# Shaping a minibinder around a tryptophan on a DUF2795 protein

A tryptophan juts from a helix of the DUF2795 domain-containing protein from Actinomycetes, with arginines and histidines for neighbours. Our 82-residue minibinder meets this patch with its first and third helices.

Target: MVLPSTLERFLAGMEYPASRDDLMREALHDGLARADRDLLGTLPDGTYTARWHVRHALTRAGSAFDRIPALA

Starting binder: SEERARRKARANIAAAISLVEELIEQAEREGHPRALEVYKEQGEKLKRLYEESRDPGVADEVSEQADDLMDEVIDVQEEVEQ

Structure prediction before any mutation:
Amino acid sequence: MVLPSTLERFLAGMEYPASRDDLMREALHDGLARADRDLLGTLPDGTYTARWHVRHALTRAGSAFDRIPALA
Amino acid sequence: SEERARRKARANIAAAISLVEELIEQAEREGHPRALEVYKEQGEKLKRLYEESRDPGVADEVSEQADDLMDEVIDVQEEVEQ
Repeated sequence: MVLPSTLERFLAGMEYPASRDDLMREALHDGLARADRDLLGTLPDGTYTARWHVRHALTRAGSAFDRIPALA
Repeated sequence: SEERARRKARANIAAAISLVEELIEQAEREGHPRALEVYKEQGEKLKRLYEESRDPGVADEVSEQADDLMDEVIDVQEEVEQ
């Protein structure tokens, strides 16, 4: 999944390690658009060590979403 | 501090290695030989970076290099899952 550039810039500016809650809190504080915050909301709970780690988790969340409709 | 940077870098690279090892197992299971080759190559580079990260003076640089390697790993993973 290609991330929106606004989200990419946000993730690049975050201080790591960061929890999902840290990411959600900072996204709201920084005024990220609702669409970007909704994407971040798909992250599983956990601690993320870097931008690649968040990107991977968002990709897996999108993949799991696509598979859920097939299972139903 | 340099020691904090070292800890962060080593945690980042260790997590990267763990993911790459998982992806290797998956690529072997699912029969993705081109992806497997990339994952193995990047995994070896990450292990060298992990050893280099013992030096706190280069921790930020080494961690950034690991991030770049992982961008390629994730790009390949996304292609395989399409």

All structures and binding outcomes here come from computation, not from experiment.

At the start, binder residues A15, A16, L19 and M70 surround that tryptophan, W52, while the binder's D71, D75 and E78 form salt bridges with target arginines. Each trial alters the working design, meaning the best binder so far, and is judged against it.

## N to Y at position 12

Does N to Y at position 12 make a worse binder? Yes, it is predicted to be far worse. On helix 1, the binder's N12 hydrogen-bonds to the target's T49 and W52. With tyrosine, no reliable bound arrangement emerges. The large ring probably cannot fit where the small amide makes its bonds.

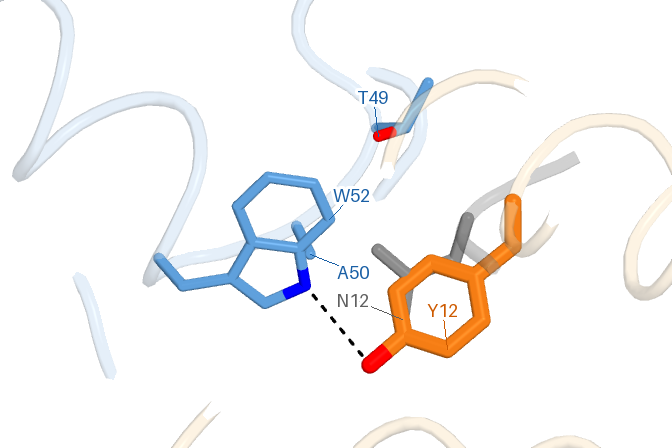
N to Y at position 12 beside target T49, A50 and W52, with the old side chain gray, the new one orange and target residues blue. Each close-up shows one of several predicted models, with close polar atoms joined by dashes; the text goes by what most predictions agree on, which may be fewer bonds.

## R to D at position 54

What does R to D at position 54 do to binding? It enhances predicted binding, and the variant becomes the working design. Neither side chain at this helix 2 position keeps contact with the target. Elsewhere, binder D68 and E81 gain salt bridges to target R51 and R60 respectively, and binder D71 gains a backbone hydrogen bond with R55. A more negative binder may suit this arginine-rich site, though any such effect is indirect.

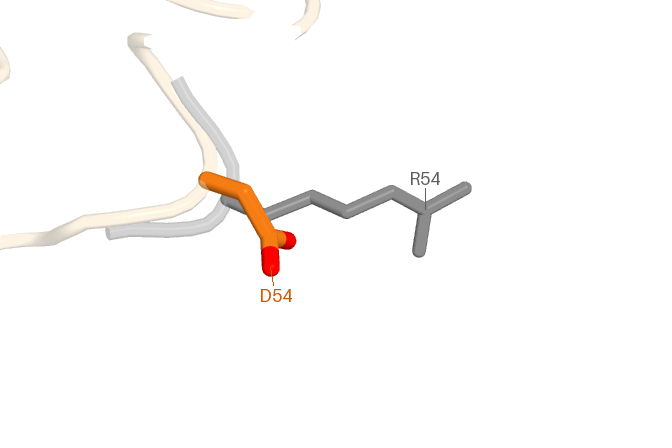
R to D at position 54, with no target residue near enough to draw.

## K to R at position 8 and A to H at position 15

Would K to R at position 8, with A to H at position 15, be a step backward? No, it is a predicted step forward, and both helix 1 substitutions are kept. Arginine, like lysine, hydrogen-bonds to the target's Y16 backbone and rests on P17.

Where alanine touches only target W52, histidine also reaches H53 and hydrogen-bonds to T49, which binder N12 releases. Histidine looks the likelier contributor, but this trial cannot separate the two.

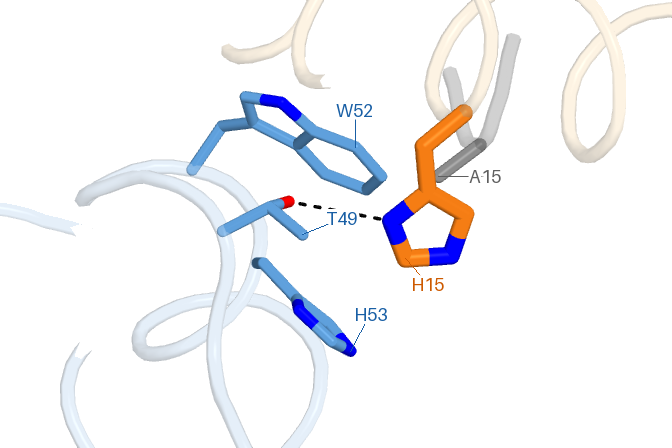
A to H at position 15, with target T49, W52 and H53.

## D to R at position 67

Is D to R at position 67 harmful or helpful? Very harmful, the prediction says. The binder's D67, on helix 3, lies against target R51, and the arginine variant finds no convincing way to dock. A long, positive side chain facing another arginine plausibly brings both repulsion and crowding.

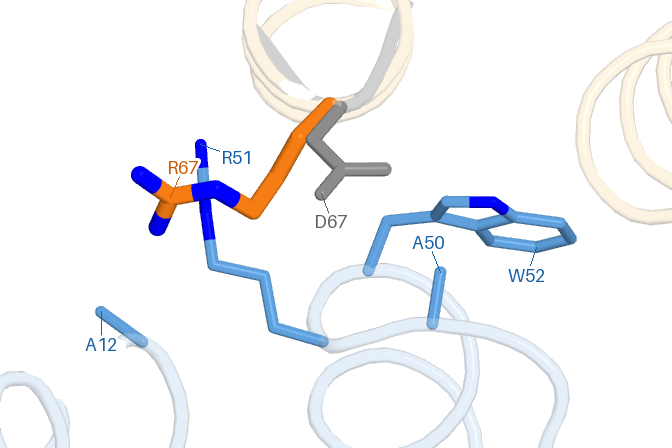
D to R at position 67, overlaid on the earlier design's pose, near target A50, R51 and W52.

## R to L at position 8 and Q to I at position 77

Is the binder worse with R to L at position 8 and Q to I at position 77? Yes, its computed binding is worse. Leucine still meets target P17 but cannot hydrogen-bond to the Y16 backbone. On helix 3, isoleucine only grazes target H56, to which glutamine makes a hydrogen bond.

Binder H15 also loses its bond to T49. New links from binder D67 to the W52 backbone and from binder E78 to R55 apparently do not compensate. Either substitution could be responsible.

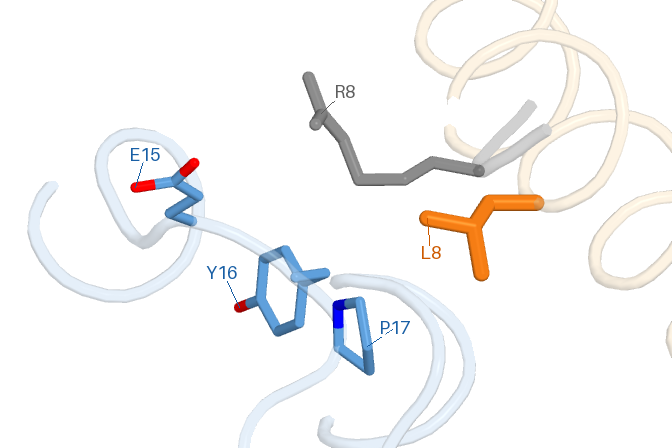
R to L at position 8, with target E15, Y16 and P17.

## H to S at position 15 and D to N at position 67

What follows from H to S at position 15 together with D to N at position 67? Predicted binding is reduced. Serine touches target W52 but loses H53 and T49, while asparagine only brushes A50, R51 and W52. Binder N12 regains T49 and binder E64 pairs with R51, but binder D71 loses its salt bridge to R55. Both edited sites appear looser, so neither can be singled out.

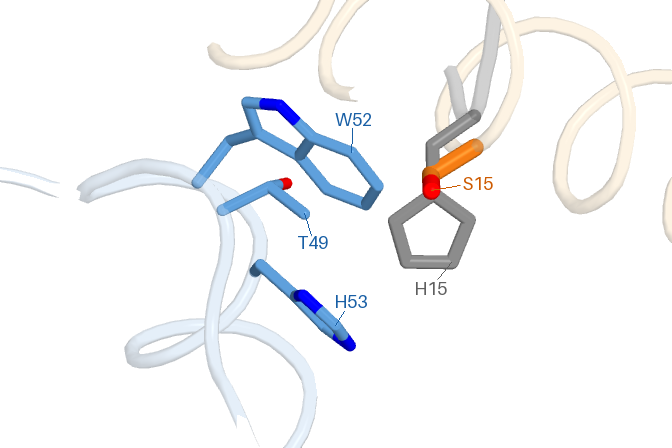
H to S at position 15, with target T49, W52 and H53.

## H to A at position 15

Would H to A at position 15 set the binder back? Yes, modelled binding worsens. Alanine keeps the contact with target W52 but gives up H53 and the hydrogen bond to T49. Binder N12 returns to T49 and binder E78 pairs with R55, without making up the loss. Because binder R8 stays in place, this reversal shows that histidine itself contributes.

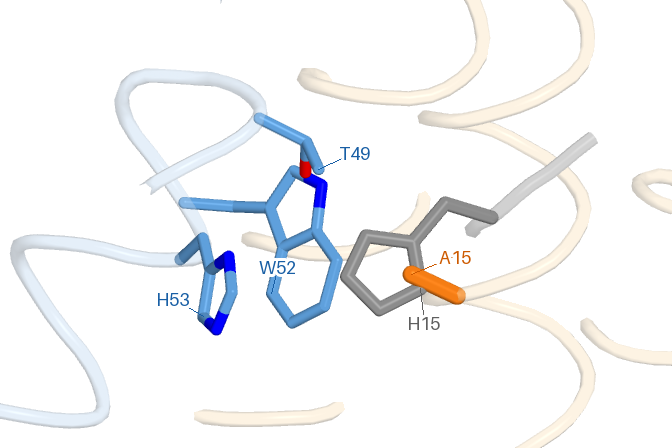
H to A at position 15, with target T49, W52 and H53.

## E to K at position 78

Does E to K at position 78 hurt or help? It is predicted to hurt badly. Near the end of helix 3, binder E78 lies against target M1 and T59, hydrogen-bonding to T59 and the M1 backbone. Lysine retains only the packing against T59, and binder I74 slips off target R55. Reversing the charge near a positive stretch of the target may add to the damage.

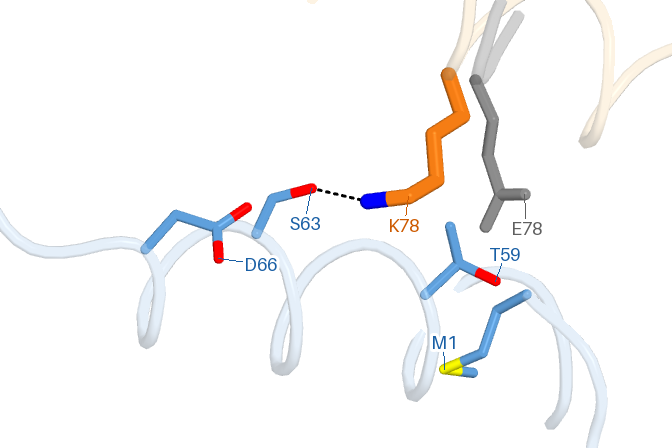
E to K at position 78, with target M1, T59, S63 and D66.

## H to Y at position 15

Does H to Y at position 15 weaken binding? Yes, it is predicted to. Tyrosine covers target W52 and H53 as histidine does, but lacks the hydrogen bond to T49, which passes to binder N12. An aromatic ring alone seems insufficient. Alanine, serine and tyrosine all miss this bond, suggesting that histidine's advantage is a compact ring with a well-placed polar atom.

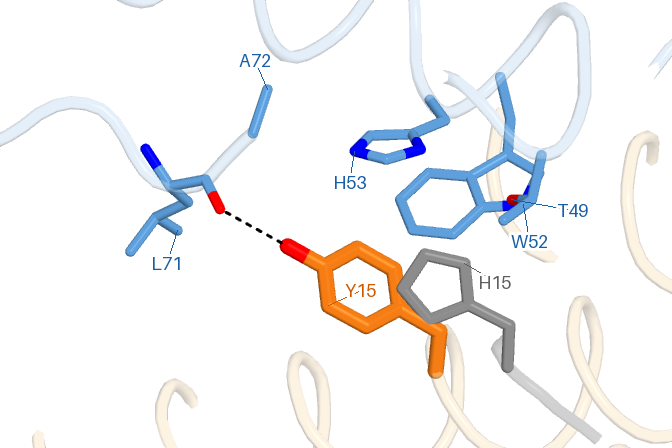
H to Y at position 15, with target residues including T49, W52 and H53.

## R to M at position 8

How does R to M at position 8 affect binding? Predicted binding is essentially unaltered, so arginine stays. Methionine keeps the contact with target P17 and loses the bond to the Y16 backbone, while binder D67 gains one to the W52 backbone. The Y16 bond therefore looks dispensable. That casts suspicion on Q to I at position 77 in the earlier pair, although leucine need not behave like methionine.

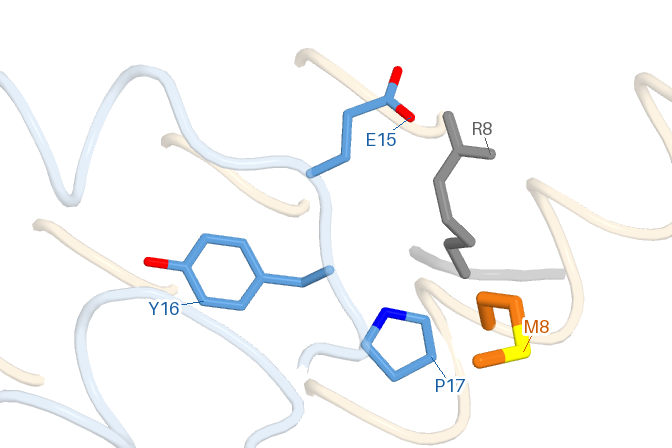
R to M at position 8, with target E15, Y16 and P17.

## M to W at position 70

Would M to W at position 70 be a step backward? Yes, a large one in the prediction. Binder M70 reaches from helix 3 to target W52, and with tryptophan there the complex cannot be placed with confidence. A rigid double ring is probably too bulky for a space that flexible methionine fits.

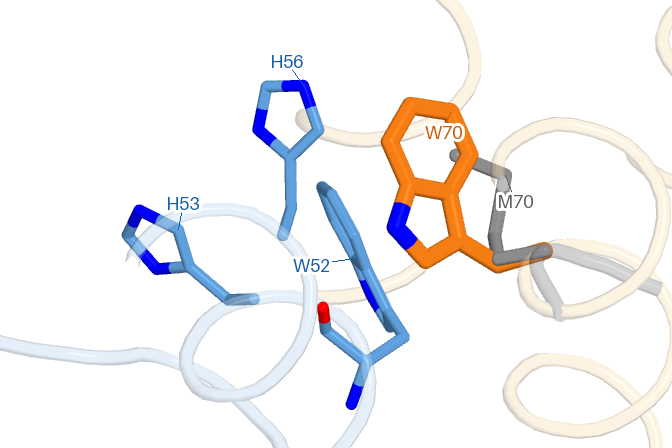
M to W at position 70, overlaid on the earlier design's pose, with target W52, H53 and H56.

## D to P at position 67

Is D to P at position 67 damaging or useful? Severely damaging, by the computed result. Aspartate sits against target R51, whereas the proline variant has no dependable binding position. Proline lacks the backbone hydrogen that a helix needs, so it may distort helix 3 just before binder M70 and D71.

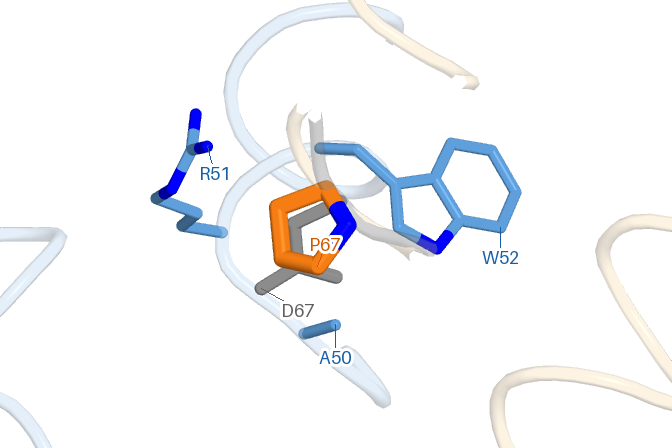
D to P at position 67, overlaid on the earlier design's pose, with target A50, R51 and W52.

## D to S at position 68

Is the binder worse with D to S at position 68? No, it is predicted to be about equivalent, and aspartate stays. This helix 3 position trades a salt bridge with target R51 for a glancing contact. Binder E78 also loses its hydrogen bond to T59, while binder D67 gains one to the W52 backbone. Binder D71 still pairs with R51, which may make the lost bridge redundant.

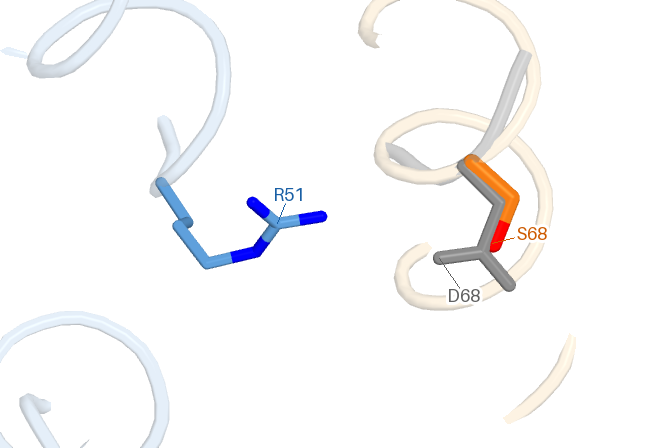
D to S at position 68, beside target R51.

## D to N at position 67

What is the consequence of D to N at position 67 alone? Computed binding is about the same, and the substitution is not kept. Asparagine leans on target R51 just as aspartate does, so a similar shape seems sufficient without the charge. This points to serine at position 15 as the likelier cause of the earlier paired loss.

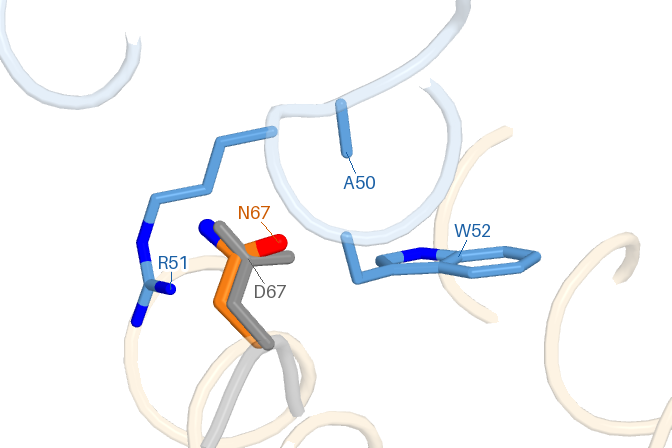
D to N at position 67, with target A50, R51 and W52.

## E to Y at position 78

Would E to Y at position 78 lose ground? No, the prediction is more like standing still, and glutamate remains. Tyrosine drops the hydrogen bonds but still lies against target M1 and T59. Binder I74 comes away from R55. Lysine suffers those same losses, so its much poorer result more likely reflects its positive charge or its lost contact with M1.

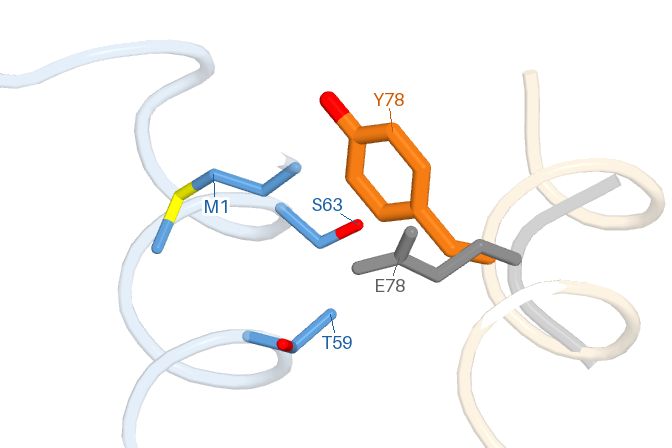
E to Y at position 78, with target M1, T59 and S63.

## A to L at position 11

Is A to L at position 11 harmful or helpful? Helpful, according to the prediction, and leucine joins the working design. Alanine on helix 1 makes no lasting contact with the target. Leucine reaches target P17 and T49, and binder R8 now settles against Y16. The longer nonpolar side chain appears to fill unused space at the edge of the interface.

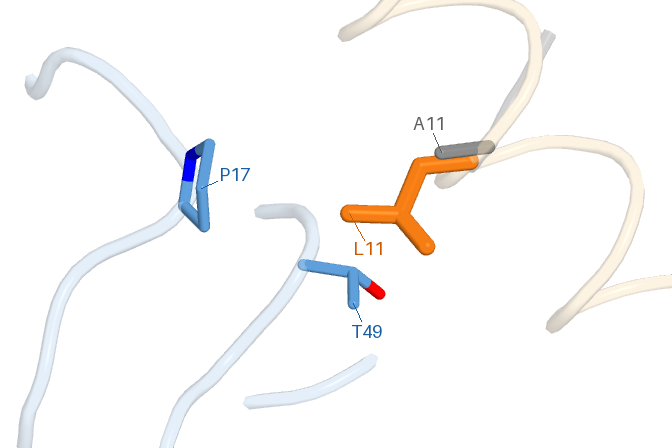
A to L at position 11, with target P17 and T49.

## M to L at position 70

Does M to L at position 70 make a worse binder? Yes, predicted binding is far worse. Leucine still touches target W52, so the local contact does not explain the drop. The losses are on helix 1, where binder R8, L11 and N12 stop packing against target Y16, P17 and A50 respectively. Branched leucine may shift how the whole binder sits. With the tryptophan result, this suggests a need for methionine's slender, flexible shape.

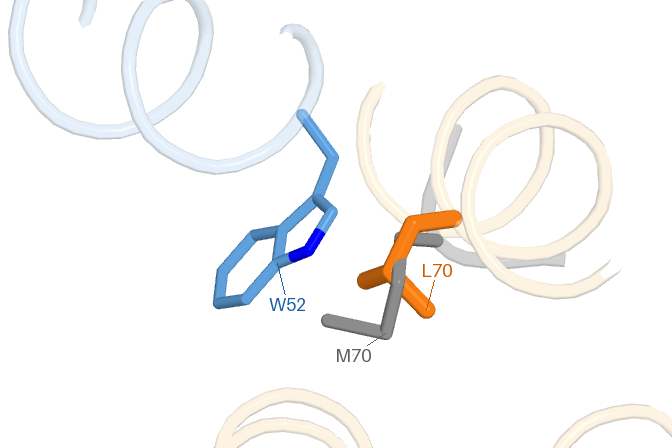
M to L at position 70, beside target W52.

## The final design

The best design carries K to R at position 8, A to L at position 11, A to H at position 15 and R to D at position 54. It is predicted to bind far better than the start, and its interface is modelled with confidence.

Final binder: SEERARRRARLNIAHAISLVEELIEQAEREGHPRALEVYKEQGEKLKRLYEESDDPGVADEVSEQADDLMDEVIDVQEEVEQ

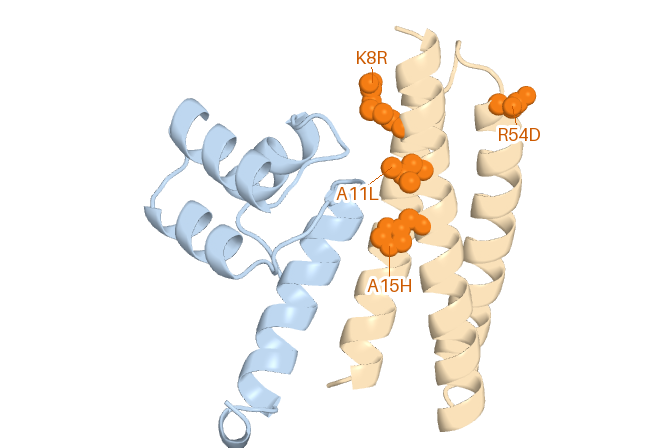
The final complex, with the target pale blue, the binder pale orange and side chains that differ from the start as orange spheres.

## What this target wants

The predictions favor a close fit around target W52. The binder supplies a small hydrogen-bonding amide at N12, a flexible nonpolar chain at M70, and a histidine at position 15 that also engages T49 and H53. Binder A16, L19 and I74 complete the enclosure, though no trial varies them. Nearby, leucine is favored over alanine at position 11 for reaching target P17 and T49, and position 8 accepts a long arginine or methionine.

Facing target R51, R55 and R60, the predictions favor an acidic binder surface: D67, D68, D71, D75 and E81, perhaps helped from a distance by D54. Individual acids can give way to neutral residues, such as asparagine at 67 or serine at 68. Position 78 takes glutamate or tyrosine, both of which cover target M1 and T59. The hydrogen bond from binder Q77 to target H56 may also be worth keeping.

The predictions disfavor positive charge at binder positions 67 and 78, proline at 67, tyrosine at 12, replacements for H15 that lose its bond to T49, and a bulky or branched substitute for M70.